# Reading a nanobody interface with CutA

The target is the divalent-cation tolerance protein CutA from an unclassified Ignavibacteriota bacterium.

Target sequence: MIKTENFIILICNTPNIDNAKQIAHKLVKEKLAACVNLFSGVTSIYEWEGAIEEETEITMIIKTLREYREQTEEMILEIHPFDTPEIIQIDVPASNGKYYDWLVGALKN

Starting nanobody: EVQLVESGGGLVQTGDSLRLSCAASGSLSDVIMWAWFRQAPGKQRELVARVTSVGKTKYADFAKVRFTISRDTAKQTVYLQMSSLRPEDTAVYYCAVEDILDDYWGQGTQVTVSS

Predicted structure:
């Protein structure tokens, strides 16, 4: 394991798999994300306007570097069906070195 | 095999309007966005407007007020409505489609705006 200071994960949900695939393909093609994992079968439960809502969504796990965060967010917003989708960041403090090297090599230079 | 065919170009006068059309022959798998680009002689190809699969649009600064991009997903067709045309809008206009499998470009349609 090596210390990483710029490795981040962005998490964003979409309402269906087609949207998730469109975003994921664009991010990888533009070298803004090294990998995007798509999780189906996600149930989101939250309160909205006084009622508890339950929605089926796709969760995207977007592996990238901090320097590409703003461009990645902008790209997601362009293709996402919601005007203001939730996009959250998780910092990754460590990973194995060979994986990190691959991730850096997959992204824009 | 997918081909993009632009139409609607031509010679017009300053202040006129034109509507460009671009239709895809063949089936697209999963469109990410449709775009119009233009290239004037001796200049770089530049984005005019684009619309994503969810209907979100973006315009170049010169196009924001005068041009409108729209699409008909059932017909696999994108449009560019151009109004208040100026001589500096003279260019070859290209349709582009970004699909998850590939990128497609049309051959271009000439727009010429006389003063």
């Amino acid at each position: 394991m090596i210390k990483t200071e710029n490795f981040i994960i962005l998490i964003c949900n979409t309402p269906n798999i087609d949207n998730a695939k469109q975003i994921a393909h664009k991010l990888v093609k533009e070298k803004l994300a090294a990998c995007v994992n798509l999780f189906s079968g996600v149930t989101s439960i939250y309160e909205w306007e006084g009622a508890i809502e339950e929605e089926t969504e796709i969760t995207m796990i977007i592996k990238t570097l901090r320097e590409y965060r703003e461009q990645t967010e902008e790209m997601i917003l362009e293709i996402h069906p919601f005007d203001t989708p939730e996009i959250i960041q998780i910092d990754v403090p460590a990973s194995n070195g060979k994986y990190y090297d691959w991730l850096v090599g997959a992204l824009k230079n | 095999e997918v081909q993009l065919v632009e139409s609607g170009g031509g010679l017009v006068q300053t202040g006129d309007s034109l509507r460009l059309s671009c239709a895809a022959s063949g089936s697209l798998s999963d469109v990410i966005m449709w775009a119009w680009f233009r290239q004037a002689p001796g200049k770089q190809r530049e984005l005019v407007a684009r619309v994503t699969s969810v209907g979100k649009t973006k315009y170049a600064d010169f196009a924001k007020v005068r041009f409108t991009i729209s699409r008909d997903t059932a017909k696999q067709t994108v449009y560019l409505q151009m109004s208040s045309l100026r001589p500096e809008d003279t260019a070859v206009y290209y349709c582009a489609v970004e699909d998850i499998l590939d990128d497609y470009w049309g051959q271009g349609t000439q727009v010429t705006v006389s003063s």

The site comprises a helical stretch from Asp18 to Glu30, another from Met75 to Ile79, and the loop from His80 to Asp83. Numbering runs sequentially along each chain, without an antibody scheme. All structures and binding changes here are computed predictions, not measurements. Each variant is built on the best design so far and compared with it.

## 1. Met33Phe

This CDR1 edit is computed to be favorable. Methionine only grazes the target's Lys26, whereas phenylalanine packs against Lys26, Met75, Glu78 and Ile79. The ring probably fills space between the helical stretches, outweighing some lost CDR2 contacts, including a hydrogen bond from the binder's Thr52. Phe33 is carried forward.

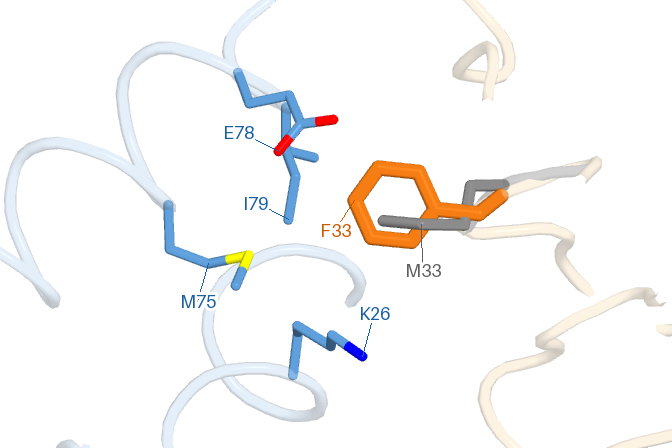
Met33Phe, with the old side chain in gray, the new one in orange, and target residues Lys26, Met75, Glu78 and Ile79 in blue. In every panel, a dashed line is a polar contact in that particular model; the description keeps to bonds found in a majority of the models.

## 2. Arg50Phe

Predicted binding is sharply reduced. Arg50, in CDR2, forms a salt bridge with the target's Glu78, although it also lies near the positive Lys26. With phenylalanine, the nanobody cannot be placed reliably, plausibly because the ring offers the carboxylate no polar partner. Arg50 stays.

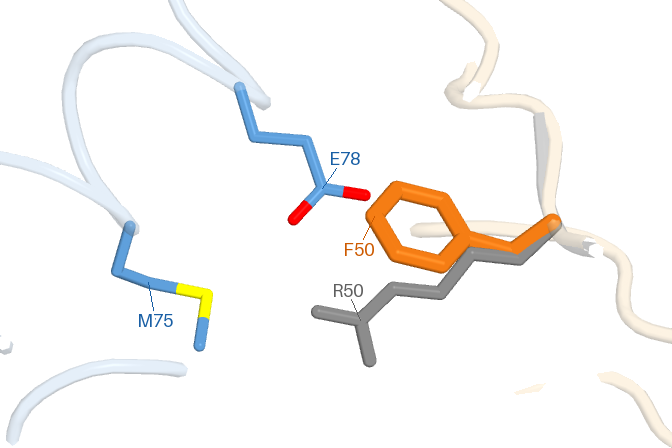
Arg50Phe overlaid on the earlier design's pose, beside target Met75 and Glu78.

## 3. Ile32Thr

The modelled interface deteriorates badly. Ile32, in CDR1, rests against the target's Gln22, Lys26 and Ile79, while the threonine variant has no dependable binding pose. A smaller, more polar side chain presumably covers this surface poorly, and isoleucine is retained.

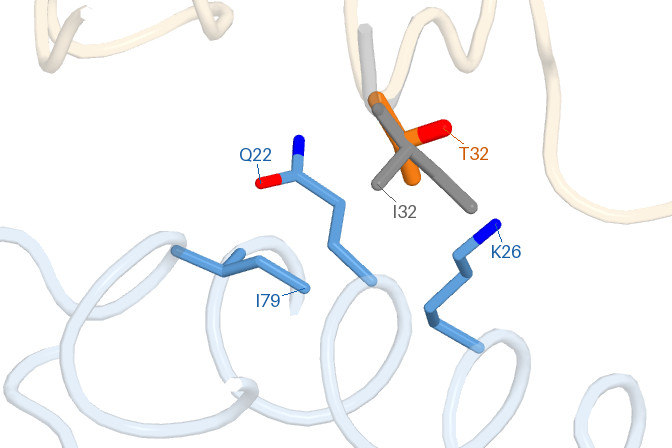
Ile32Thr superimposed on the earlier design's pose, with target Gln22, Lys26 and Ile79.

## 4. Ile100Gln

This CDR3 edit is expected to reduce affinity greatly. Ile100 packs against the target's Gln22 and His25. Glutamine replaces branched hydrocarbon with a flexible chain ending in an amide, and the placement becomes uncertain. Ile100 is kept.

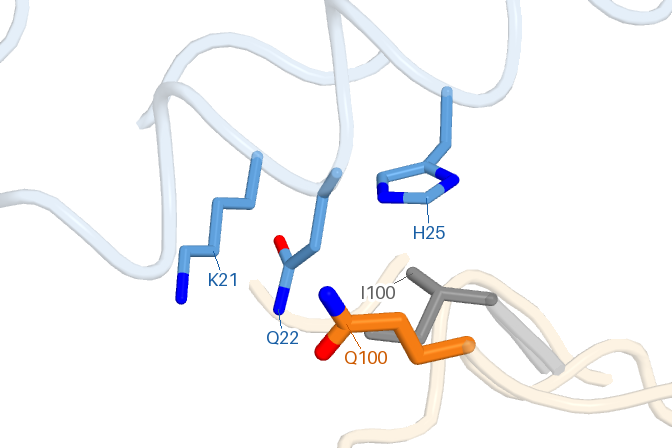
Ile100Gln laid over the earlier design's pose, near target Lys21, Gln22 and His25.

## 5. Ile100Arg

Arginine here is predicted to weaken binding severely. No convincing pose replaces isoleucine's packing on the target's Gln22 and His25. A positive charge may suit this lysine-rich helix poorly, but neutral glutamine also loses, so charge cannot be the whole explanation. The edit is dropped.

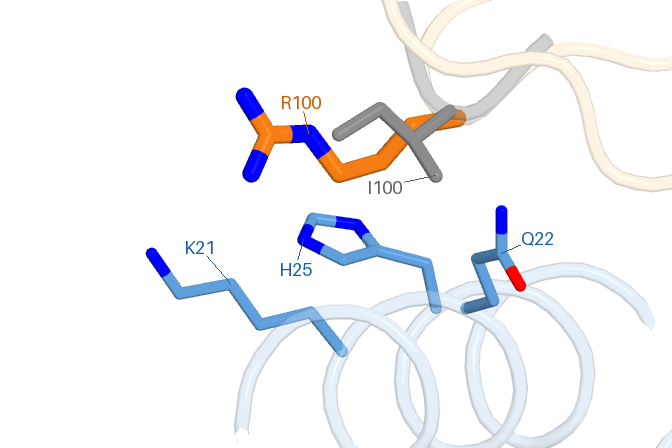
Ile100Arg with target Lys21, Gln22 and His25.

## 6. Ile100Ser

Serine is computed to be highly unfavorable, again leaving the pose unresolved. Long, charged and now small polar replacements all fare badly, which suggests that the target's Gln22 and His25 need a nonpolar surface to lie against. Isoleucine remains.

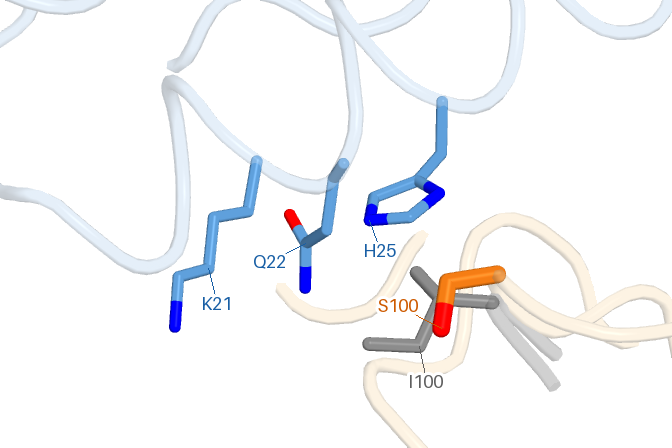
Ile100Ser beside target Lys21, Gln22 and His25.

## 7. Ser53Gly

Predicted binding is essentially unchanged. Ser53, in CDR2, hydrogen-bonds to the target's Gln22, while glycine makes no persistent contact. The bond apparently adds little, as is common when water can supply an equivalent partner. With nothing gained, Ser53 stays.

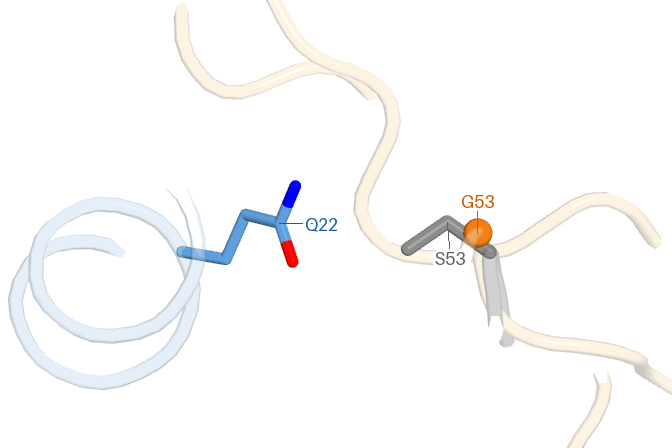
Ser53Gly and target Gln22.

## 8. Lys56Glu

This CDR2 charge reversal is expected to reduce affinity drastically. Lys56 hydrogen-bonds to the backbone of the target's Leu77, His80 and Phe82, where carbonyl oxygens at a helix end can welcome a positive group. Glutamate cannot donate such bonds, which may explain why no reliable pose emerges. Lysine is retained.

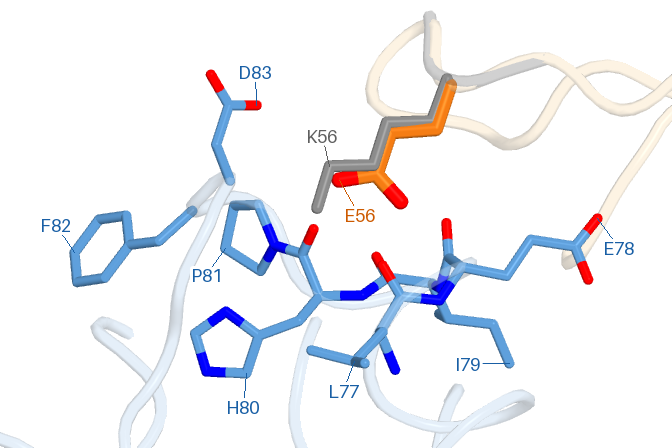
Lys56Glu overlaid on the earlier design's pose, with target residues Leu77 through Asp83.

## 9. Thr52Ser

The modelled interface improves. Thr52, in CDR2, now only brushes the target's Glu78 and Ile79, but serine hydrogen-bonds to the Glu78 backbone. Removing the methyl group probably lets the hydroxyl approach more closely. The binder's Lys56 regains packing on Glu78, while its Glu98 loses a salt bridge to Lys29. Ser52 joins Phe33 in the best design so far.

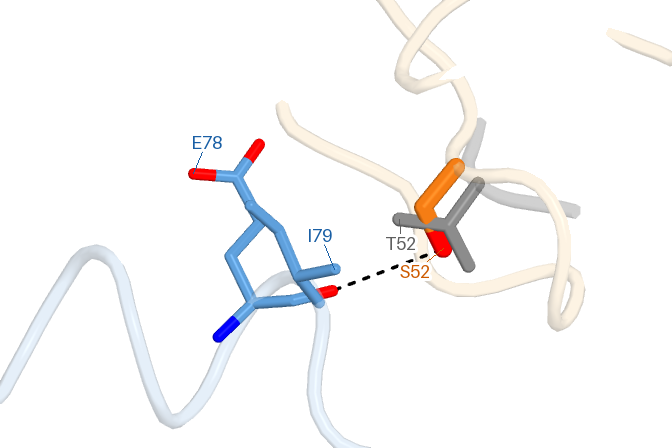
Thr52Ser next to target Glu78 and Ile79.

## 10. Asp30Leu

This CDR1 edit is predicted to strengthen binding substantially. Asp30 packs against and hydrogen-bonds to the target's Gln22, but sits near the similarly charged Asp18. Leucine packs against both, and the binder's Glu98 recovers its bridge to Lys29. Relieved repulsion and added nonpolar contact may both contribute. Leu30 is carried forward.

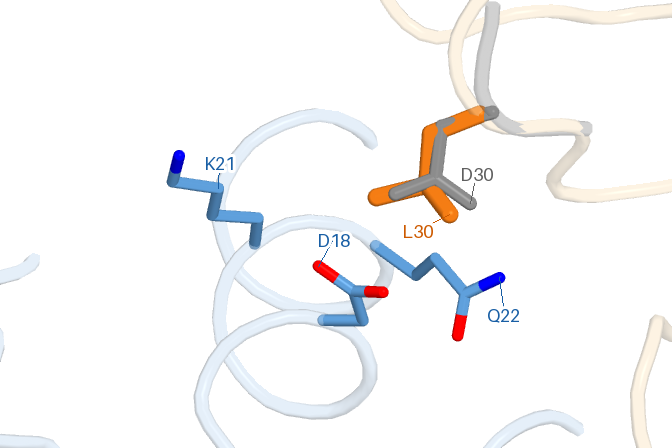
Asp30Leu with target Asp18, Lys21 and Gln22.

## 11. Arg50Gln

Predicted binding is reduced. Glutamine turns the salt bridge with the target's Glu78 into a neutral hydrogen bond. The binder's Lys58 switches from packing on Glu78 to bridging it, but Ser52 loses its backbone bond and Phe33 its contact with Met75. Together with the phenylalanine result, this suggests that a polar partner helps and a positive one serves better. Arg50 stays.

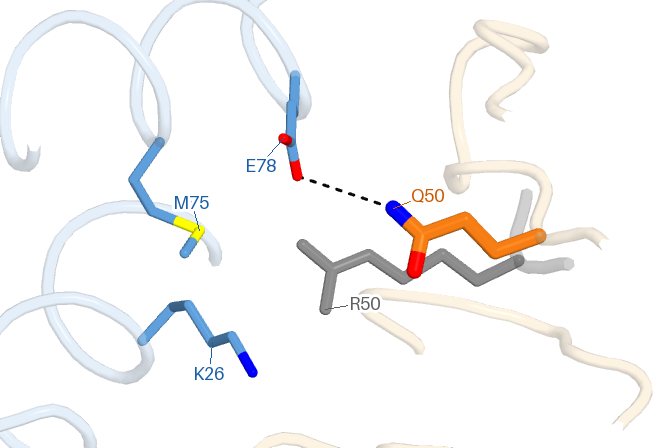
Arg50Gln among target Lys26, Met75 and Glu78.

## 12. Lys56Thr

Threonine is computed to be strongly unfavorable. It still packs on the target's Glu78 and bonds to that residue's backbone, but the bonds to Leu77, His80 and Phe82 disappear. Since this neutral replacement also loses, lysine's reach and positive tip both seem important. Lys56 is kept.

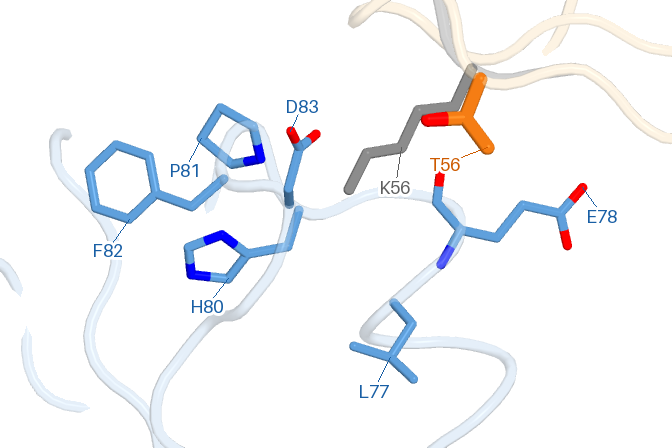
Lys56Thr with target Leu77, Glu78 and His80 through Asp83.

## 13. Glu98Tyr

This CDR3 edit leaves predicted binding about the same. Glu98 packs on the target's Lys26 and forms salt bridges with Lys26 and Lys29, yet lies near the negative Glu30. Tyrosine only skims Lys26, while the backbone of the binder's Ile100 gains a hydrogen bond to His25. That bond and reduced repulsion may offset the lost bridges. Glu98 remains.

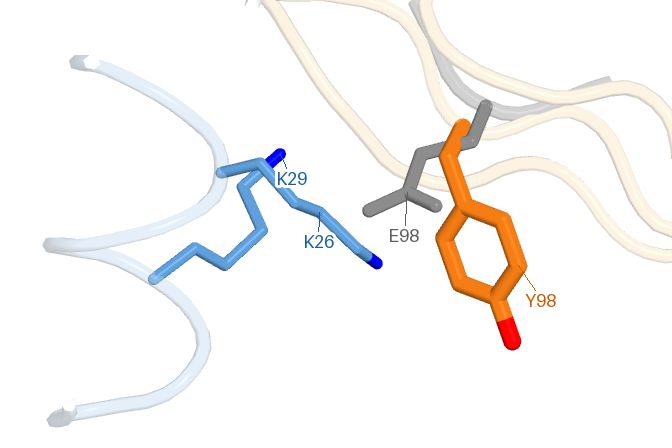
Glu98Tyr beside target Lys26 and Lys29.

## 14. Leu30Ala

The modelled interface deteriorates markedly. Leucine's packing on the target's Asp18 and Gln22 vanishes, and alanine holds no lasting contact. Both residues are uncharged, so leucine's advantage appears to involve its bulk, beyond simply removing aspartate's charge. Leu30 stays.

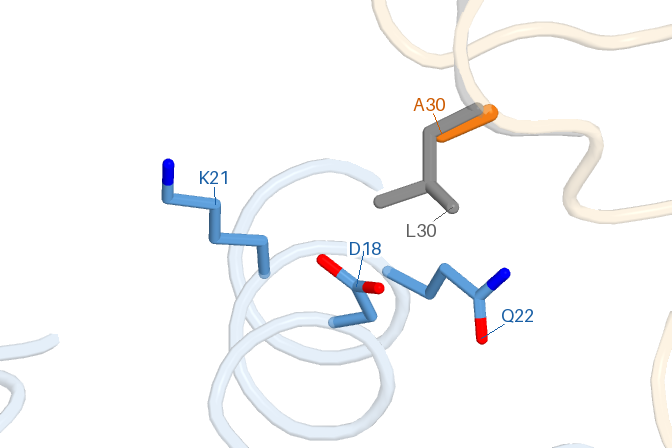
Leu30Ala near target Asp18, Lys21 and Gln22.

## 15. Phe33Ser

Shrinking this residue is expected to reduce affinity considerably. Serine maintains none of the ring's contacts with the target's Lys26, Met75, Glu78 and Ile79, and the binder's Arg50 loses its bridge to Glu78. A new bridge from the binder's Lys58 and packing by Val54 on Ile79 do not compensate. As with methionine, the site seems underfilled, and Phe33 is retained.

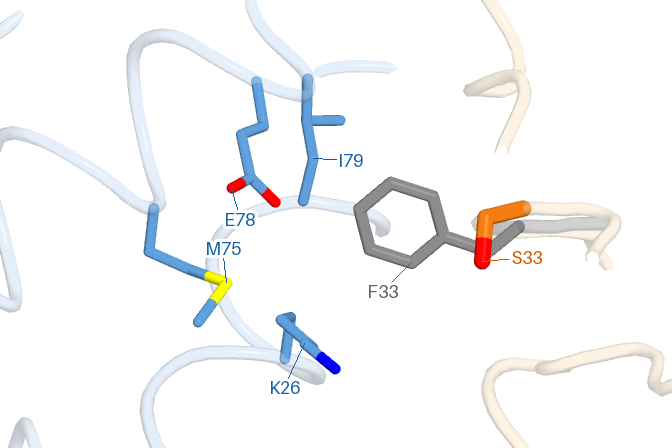
Phe33Ser with target Lys26, Met75, Glu78 and Ile79.

## 16. Val31Leu

This CDR1 edit is predicted to weaken binding greatly. Val31 hydrogen-bonds through its backbone to the target's Gln22. Leucine packs on Gln22 instead, and the binder's Val54 gains contact with Ile79. The contacts alone hardly explain so large a loss, though the β-branched valine may help shape the loop. Val31 stays.

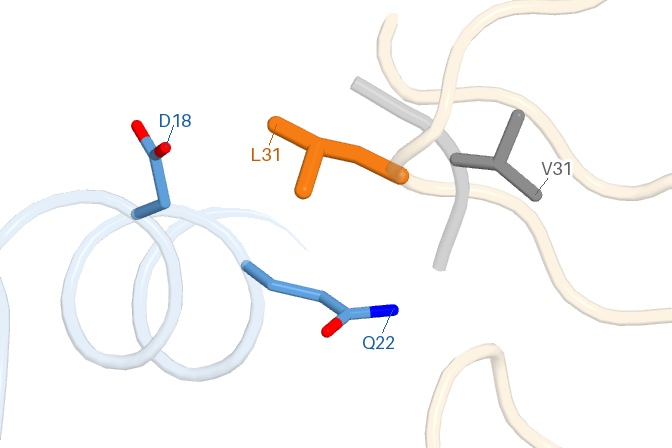
Val31Leu beside target Asp18 and Gln22.

## What this target asks of a binder

The best design overall carries Asp30Leu + Met33Phe + Thr52Ser. Its interface is confidently modelled, and its predicted binding is far better than that of the starting nanobody.

Final sequence: EVQLVESGGGLVQTGDSLRLSCAASGSLSLVIFWAWFRQAPGKQRELVARVSSVGKTKYADFAKVRFTISRDTAKQTVYLQMSSLRPEDTAVYYCAVEDILDDYWGQGTQVTVSS

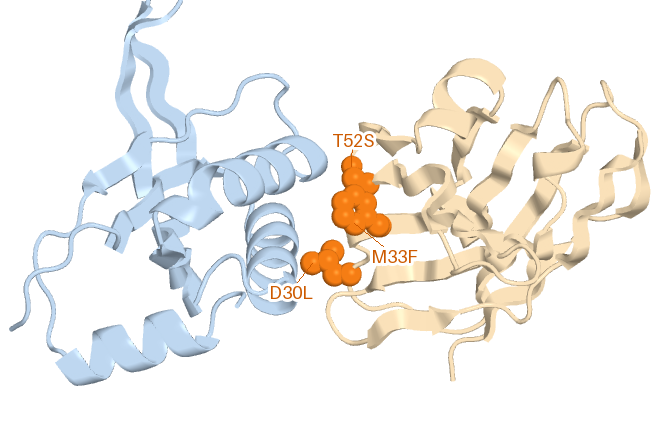
The final complex, with the target in pale blue, the binder in pale orange, and side chains that differ from the start as orange spheres.

The predictions favor substantial nonpolar side chains along the target's helices: binder Leu30 against Asp18 and Gln22, Ile32 against Gln22, Lys26 and Ile79, Phe33 between Lys26 and the Met75 to Ile79 stretch, and Ile100 against His25.

In CDR2, they favor precisely placed polar groups: positive Arg50 for the target's Glu78 side chain, a small Ser52 hydroxyl for its backbone, and long, positive Lys56 for the backbone of Leu77, His80 and Phe82. Binder positions 53 and 98 appear more tolerant, although each is tested with only one replacement.

The predictions argue against small or polar residues at the packing positions, an acid facing the target's Asp18, removing the positive charge at binder position 50 or 56, and enlarging Val31 to leucine.